Editing a minibinder against an Amycolatopsis acyl carrier protein

A serine in an Asp-Ser-Val motif marks this site on the target, an acyl carrier protein from Amycolatopsis. Around it lie small nonpolar side chains and many acidic ones. The binder is a helical protein of 84 residues. All structures and outcomes here come from computational predictions of the interface, not from measurements.

Target sequence: MNELAATDRESVCRWLTEHIARHRKADPATIGPDVPLAAYGLDSVLAVTLVADIEERYDLLLEPDTLWEYRTIALLADLVSARLNATTDSPGPG

Starting binder: SAAYAARVAAMSPEEFLELLLEHFRPVIEELRRQGIRVEEEEVRRMIAEFSGEERGAILRQHERRPEAGRRASLQILREWRARQ

Modelled complex:
């Protein structure tokens, strides 16, 4: 189950939506995948924290300023799913 | 990564604060070169406002990617000061 969820772009979107909603204390239904994250009041501390949470959840290495380029949930899901597909053929970094 | 997380979890709150402050010192110097004076006491107050999760995230980024971590910390400090 979790292996399919980890590689599925849609499940990454879902996890990000719920995770951001929890940090914002908001209904996940109000969080849109194509809305710039800055519109939800995400400051740089929360952005660094979100990046670290993604790294931990999916065992990835990302730049702390990733959200400057990948400014929406949809873009982040694209990045994460692409990284996960690239790492399935390689030994882990650890 | 599990070993790193265990090491960070073993630090006292005071050790954590001092370690984060060390990583902010180059950021303070950069702001000073730009003509913006920032005292270490100000940065301690800012760090005290972060949750444990936030402190850990900032520290991890500094440890893994020092240059990007410094850029993120500069932005964090600028945003915090703008709200004071």
């Amino acid at each position: 189950m979790n292996e399919l969820a980890a590689t599925d772009r849609e499940s990454v979107c879902r996890w990000l939506t719920e995770h951001i909603a929890r940090h914002r204390k908001a209904d996940p239904a109000t969080i849109g995948p194509d809305v710039p994250l800055a519109a939800y009041g995400l400051d740089s501390v929360l952005a660094v924290t979100l990046v670290a949470d993604i790294e931990e959840r999916y065992d990835l290495l990302l730049e702390p300023d990733t959200l400057w380029e990948y400014r929406t949930i949809a873009l982040l899901a694209d990045l994460v799913s692409a990284r996960l597909n690239a790492t399935t053929d390689s030994p882990g970094p650890g | 990564s599990a070993a790193y997380a265990a090491r960070v979890a073993a630090m006292s709150p005071e050790e954590f604060l001092e370690l984060l402050l060390e990583h902010f010192r180059p950021v303070i110097e950069e702001l000073r070169r730009q003509g913006i004076r920032v005292e270490e006491e100000e940065v301690r107050r800012m760090i005290a406002e972060f949750s444990g999760e936030e402190r850990g995230a900032i520290l991890r980024q500094h440890e893994r990617r020092p240059e990007a971590g410094r850029r993120a910390s500069l932005q964090i400090l600028r945003e915090w000061r703008a709200r004071q």

Each variant edits the running best, which at first is the starting binder.

1. The binder's Ala57, in helix 4, rests against target Val48 and Thr49. How does Ala57Tyr alter recognition of the target? Prediction: Recognition worsens sharply, and the edit is dropped. No reliable bound arrangement emerges. Alanine probably lets the two helices approach closely, leaving no room for a bulky ring.

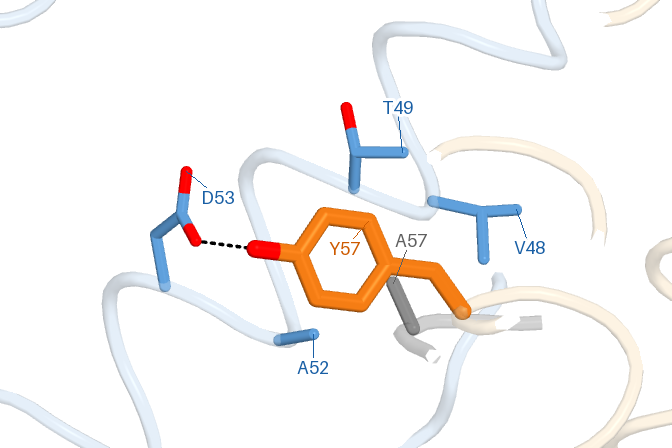
Ala57Tyr beside target Val48 and Thr49, with the old side chain gray, the new one orange and target residues blue. These views use one predicted model apiece and draw its polar contacts as dashes; a bond that most other predictions lack is treated as absent in the text.

2. Arg71, in binder helix 5, forms a salt bridge with target Asp65. Were the binder to carry Arg71Tyr, how would it fare? Prediction: Likely on par with the running best, which stays. The tyrosine leans on target Trp68, while binder Gln75 loses touch with target Ser44. The aromatic contact may roughly repay what is lost.

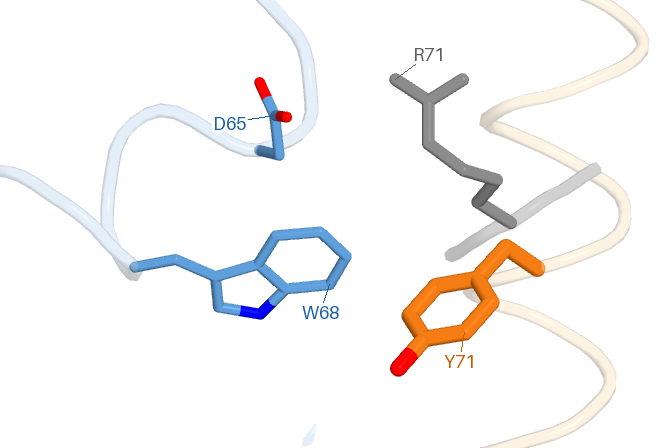
Arg71Tyr with target Asp65 and Trp68.

3. Ile76, also in helix 5, nestles against target Ser44 and Val45. Does the Ile76His variant bind better than the running best? Prediction: No, computed binding declines steeply, and isoleucine stays. The variant's placement is uncertain. A flat, polar ring is plausibly a poor substitute for a branched hydrocarbon next to a valine.

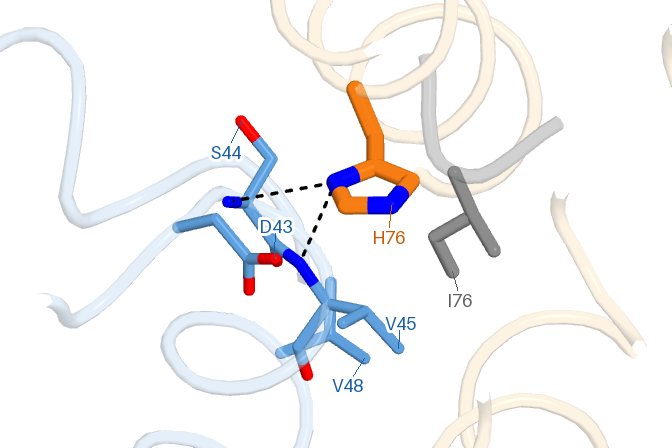
Ile76His near target Ser44, Val45 and Val48.

4. Binder Glu54, in helix 4, touches target Val45. Suppose Glu54Phe were introduced: what would happen to binding? Prediction: Probably little change, so the edit is not kept. The ring reaches both Val45 and Val48 of the target, but binder Phe50 leaves Val45 and binder Ala57 leaves Thr49. The new contact seems to come at its neighbours' expense.

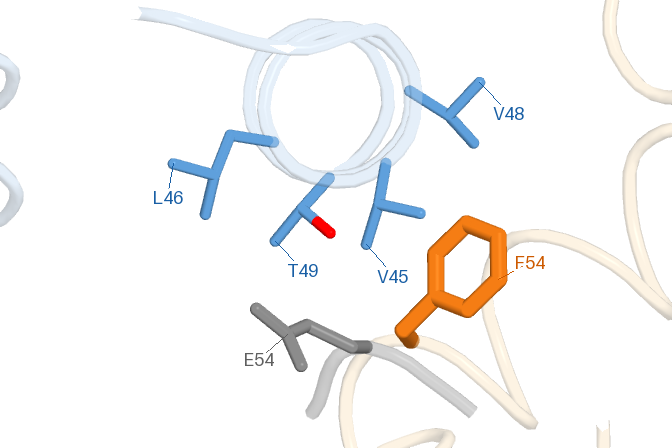
Glu54Phe beside target Val45 and Val48.

5. Binder Glu54 meets target Val45, Ala57 meets Val48 and Thr49, and Gln75, in helix 5, meets Ser44. How do Glu54Arg, Ala57Tyr and Gln75Leu together alter recognition? Prediction: Recognition becomes far worse, and none is kept. The complex cannot be modelled with confidence. Ala57Tyr did similar harm alone and could account for this, so little is learned about the other edits.

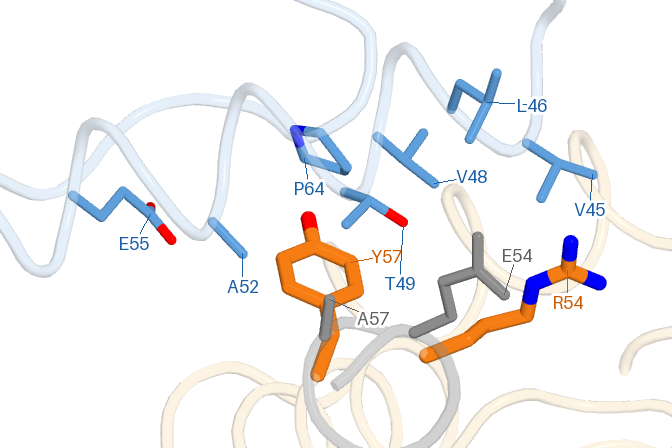
Ala57Tyr and Glu54Arg near target Val45, Val48, Thr49 and Ala52.

6. Were Ile76Glu to replace the binder's isoleucine against target Ser44 and Val45, how would the design fare? Prediction: Likely far worse than the running best, which stands. Again no dependable docking is found. Burying a carboxylate against valine should be costly, and nearby target Asp43 may repel it.

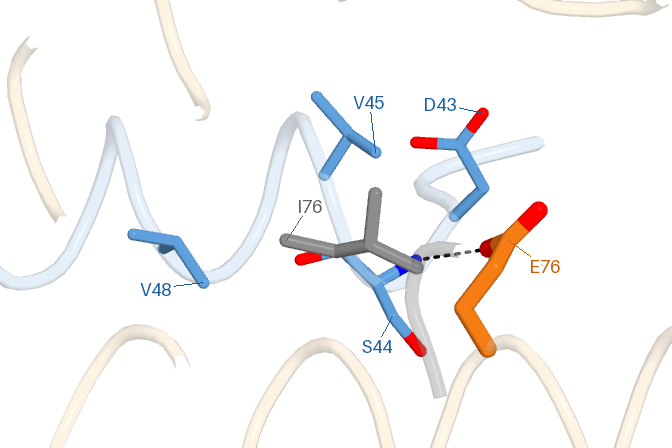
Ile76Glu with target Asp43, Ser44 and Val45.

7. Binder Phe50, in a loop, touches target Val45, and Arg64, in helix 4, touches target Leu61. Glu79, in helix 5, hydrogen-bonds to the side chain and backbone of target Ser44, close to the like-charged Asp43. Does a variant with Phe50Gln, Arg64Lys and Glu79Ser bind better? Prediction: No, modelled binding falls greatly, and all are discarded. Its position on the target is unresolved. Losing the nonpolar ring or the hold on Ser44 could matter, but no single edit can be blamed.

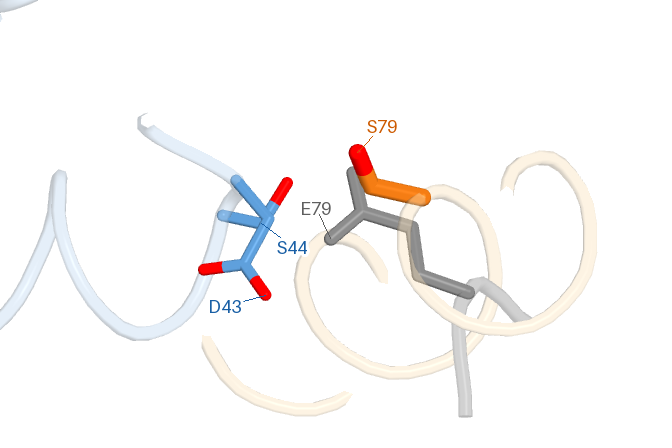
Glu79Ser opposite target Asp43 and Ser44.

8. Suppose Ile76Tyr put a large aromatic where the binder's isoleucine meets target Ser44 and Val45. What would happen to binding? Prediction: It would probably weaken, so Ile76 remains. This variant also lacks a trustworthy bound structure. Taken with histidine and glutamate, it suggests that the spot suits a compact, wholly nonpolar side chain.

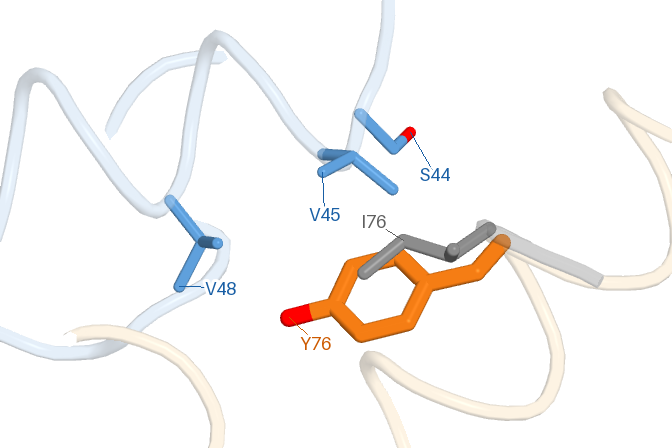
Ile76Tyr beside target Ser44, Val45 and Val48.

9. Binder Gln75 lies against target Ser44. How does Gln75Met alter recognition? Prediction: Recognition improves, and this variant becomes the running best. Methionine settles against target Pro64 and Asp65, where its flexible, nonpolar chain probably fits better than an amide. Elsewhere, binder Arg60 gains salt bridges to target Asp53 and Glu56, and binder Ala72 meets Val48. Binder Glu53 moves away from target Thr49 and the like-charged Asp53, and Gln61 leaves Pro64. Some of the benefit may come from this resettling.

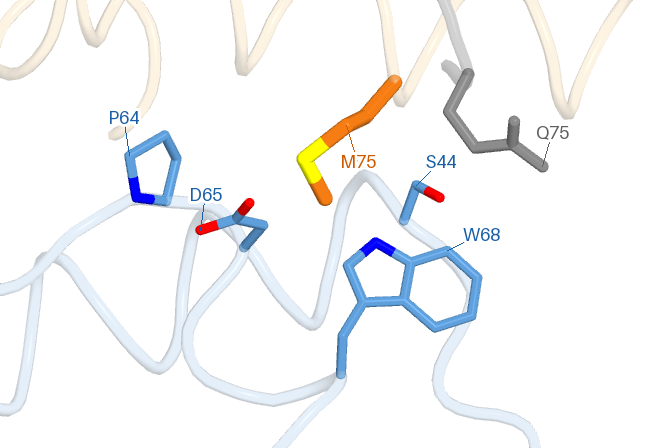
Gln75Met among target Ser44, Pro64, Asp65 and Trp68.

10. Binder Phe50 touches target Val45. In helix 4, Arg60 pairs with target Asp53 and Glu56, and Arg64 hydrogen-bonds to the backbone of target Leu60. How would a binder with Phe50Tyr, Arg60Tyr and Arg64Lys fare? Prediction: Likely worse than the running best, which is retained. Tyr50 still touches Val45, Tyr60 meets target Ala52 and hydrogen-bonds to Glu55, and Lys64 rests on target Leu61. The backbone of binder Ala2 also bonds to Glu56. These contacts may not repay the lost salt bridges, though the edits' effects cannot be separated.

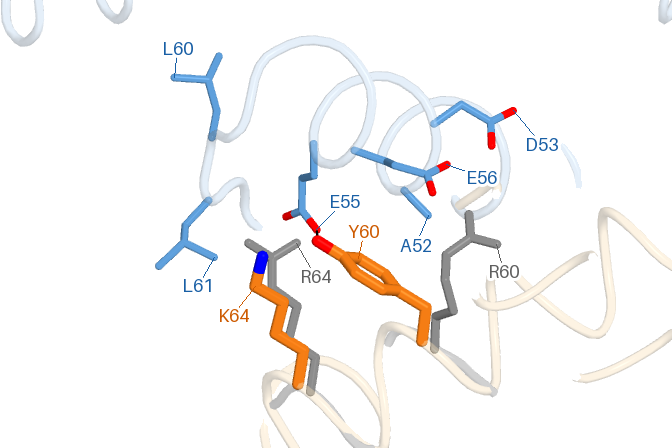
Arg60Tyr and Arg64Lys near target Asp53, Glu55, Glu56, Leu60 and Leu61.

11. Binder Gln61, in helix 4, hydrogen-bonds to target Glu55. Does the Gln61Phe variant bind better than the running best? Prediction: Yes, computed binding improves greatly, and the edit is carried forward. The ring lies among target Val48, Val51, Ala52, Glu55 and Pro64. Covering this largely nonpolar patch appears to be worth much more than the hydrogen bond given up.

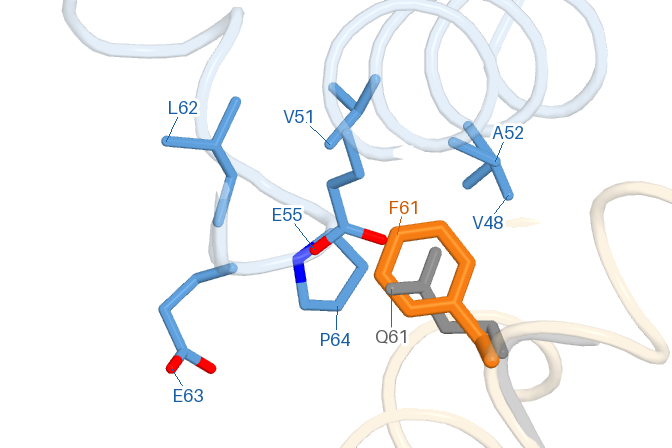
Gln61Phe among target Val48, Val51, Ala52, Glu55 and Pro64.

12. Binder Phe16, Glu41 and Ser73, in helices 2, 3 and 5, make no lasting contact with the target. Suppose Phe16Leu, Glu41Ala and Ser73Leu were introduced: what would happen to binding? Prediction: It would likely improve, and all three join the running best. The new residues also stay clear of the target. Binder Arg60 now presses against target Glu56, Arg64 against Glu55 and Met75 against Ser44, while Phe61 leaves Val48. The contacts do not explain the gain well; an adjustment within the binder's fold is possible, with no one edit singled out.

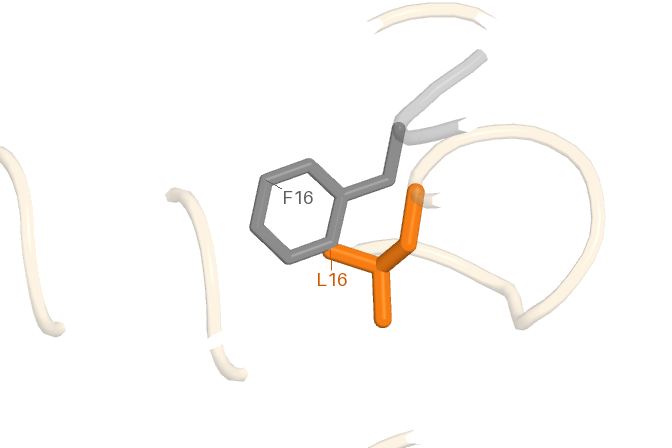
Phe16Leu, with no target residue close enough to be drawn.

13. Binder Phe61 covers target Val51, Ala52, Glu55 and Pro64. How does Phe61Glu alter recognition? Prediction: Recognition worsens severely, and phenylalanine stays. The glutamate touches target Val48 and sits near the like-charged Glu55. Binder Met75 loses target Pro64, which binder Ala68 now meets. Uncovering the nonpolar patch and adding repulsion probably both hurt.

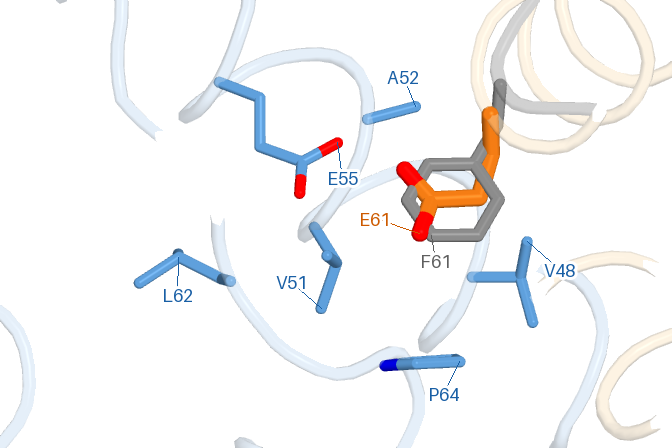
Phe61Glu near target Val48 and Glu55.

14. Were Phe61Tyr to add a hydroxyl to that same binder ring, how would the design fare? Prediction: Likely level with the running best, so Phe61 is kept. Tyrosine covers the same target residues and hydrogen-bonds to the backbone of target Leu62. The ring seems to do the work, with the new bond perhaps only offsetting the hydroxyl's lost contact with water.

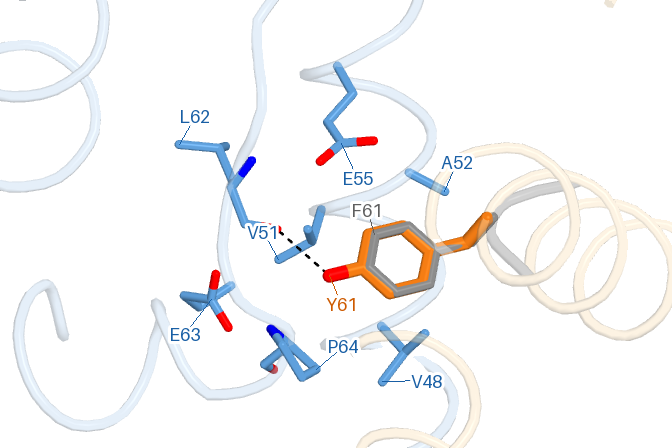
Phe61Tyr with target Val51, Ala52, Glu55, Leu62 and Pro64.

15. Binder Glu53, in helix 4, pairs with target Arg22 and touches His23, though it lies near Asp53. The binder's loop residue Arg65 pairs with target Glu55 and Glu63, touches Leu61 and hydrogen-bonds to the Leu62 backbone. Met75 contacts target Ser44, Pro64, Asp65 and Trp68. Does a variant with Glu53Lys, Arg65Phe and Met75Phe bind better? Prediction: No, modelled binding declines, and the edits are set aside. The binder shifts on the target: Lys53 pairs with Asp53, Phe65 meets Pro64, and Phe75 keeps only Trp68. Binder Ile58 and Phe61 gain target Val45 and Val48 respectively, but Ala57 leaves Thr49 and Arg60 loses its bridge to Asp53. The lost polar network is a plausible cause, though no edit is isolated.

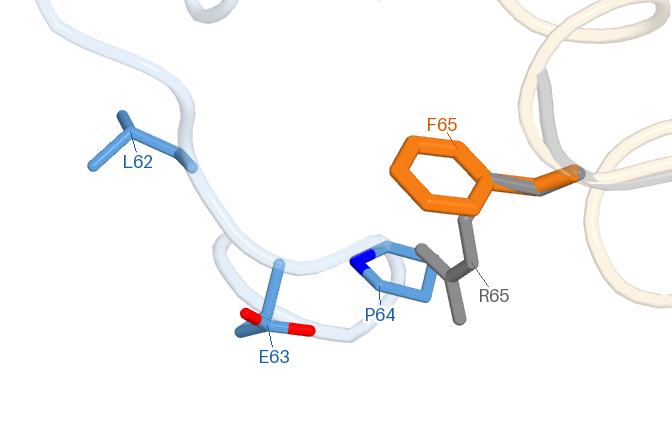
Arg65Phe near target Leu62, Glu63 and Pro64, with the old binder overlaid on the new pose.

16. Binder Arg64 forms salt bridges with target Glu55 and Asp59 and hydrogen-bonds to the Leu60 backbone. Suppose Arg64Gln were introduced: what would happen to binding? Prediction: It would probably weaken, so arginine is retained. Glutamine makes no persistent contact with the target. Shorter and uncharged, it seems unable to engage this acidic edge.

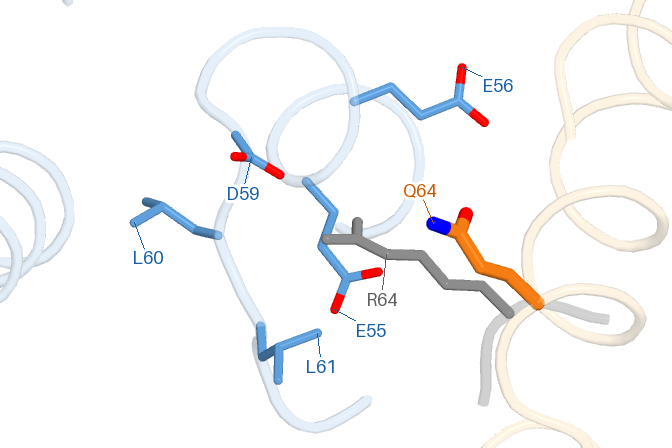
Arg64Gln facing target Glu55, Asp59 and Leu60.

17. Binder Phe50 rests on target Val45. How does Phe50Tyr, on its own, alter recognition? Prediction: Recognition worsens, and the edit is not adopted. Tyrosine keeps the Val45 contact, but binder Glu53 moves away from target Arg22, His23 and Asp53. Binder Arg60 gains a hydrogen bond to the Ala52 backbone, Phe61 meets Val48, and Arg64 meets target Leu61. These mixed changes give no clear cause, although every variant with a more polar residue at position 50 is predicted to fare worse.

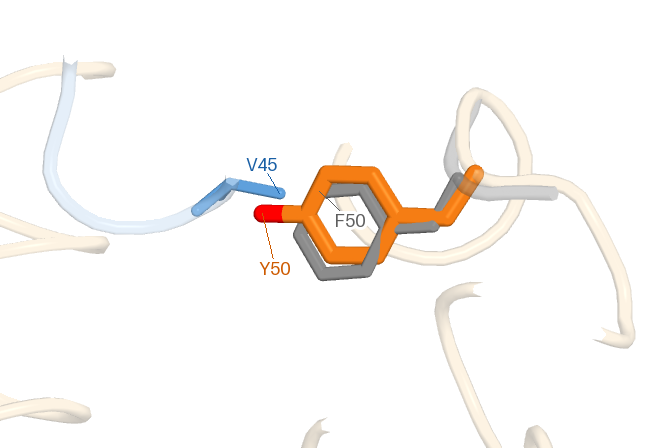
Phe50Tyr beside target Val45.

The best design overall is variant 12, which carries Phe16Leu, Glu41Ala, Gln61Phe, Ser73Leu and Gln75Met. It is predicted to bind far better than the starting binder, with a confidently modelled interface.

Final binder: SAAYAARVAAMSPEELLELLLEHFRPVIEELRRQGIRVEEAEVRRMIAEFSGEERGAILRFHERRPEAGRRALLMILREWRARQ

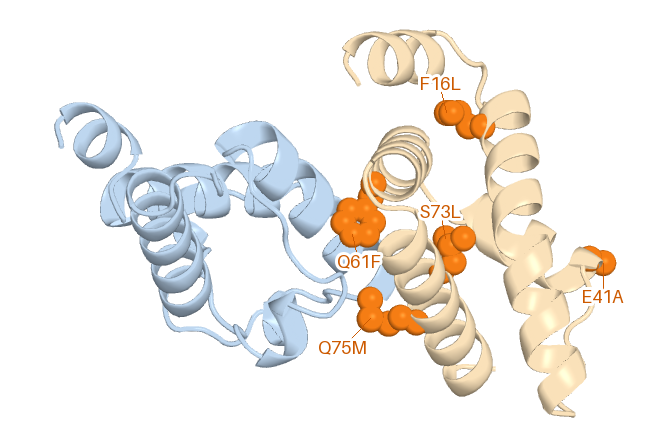
The final complex, with the target pale blue, the binder pale orange and side chains that differ from the start as orange spheres.

What does this target want from a binder? The predictions favor a nonpolar centre: phenylalanine or tyrosine at binder position 61 over target Val51, Ala52 and Pro64, methionine at 75 beside Pro64 and Trp68, isoleucine at 76 against Ser44, Val45 and Val48, and phenylalanine at 50 on Val45. Position 57, facing Thr49, appears to need a small side chain.

Around that centre, they favor positive charge facing the target's acids. The clearest case is binder Arg64, with Glu55 and Asp59. Binder Arg60, Arg65 and Arg83 also form salt bridges, and Glu79 holds target Ser44, but none of these is tested alone. Positions 54 and 71 tolerate an aromatic without gain. The predictions argue against bulk at 57, polar or aromatic replacements at 76, an acid at 61, a hydroxyl on the ring at 50 and loss of the charge at 64.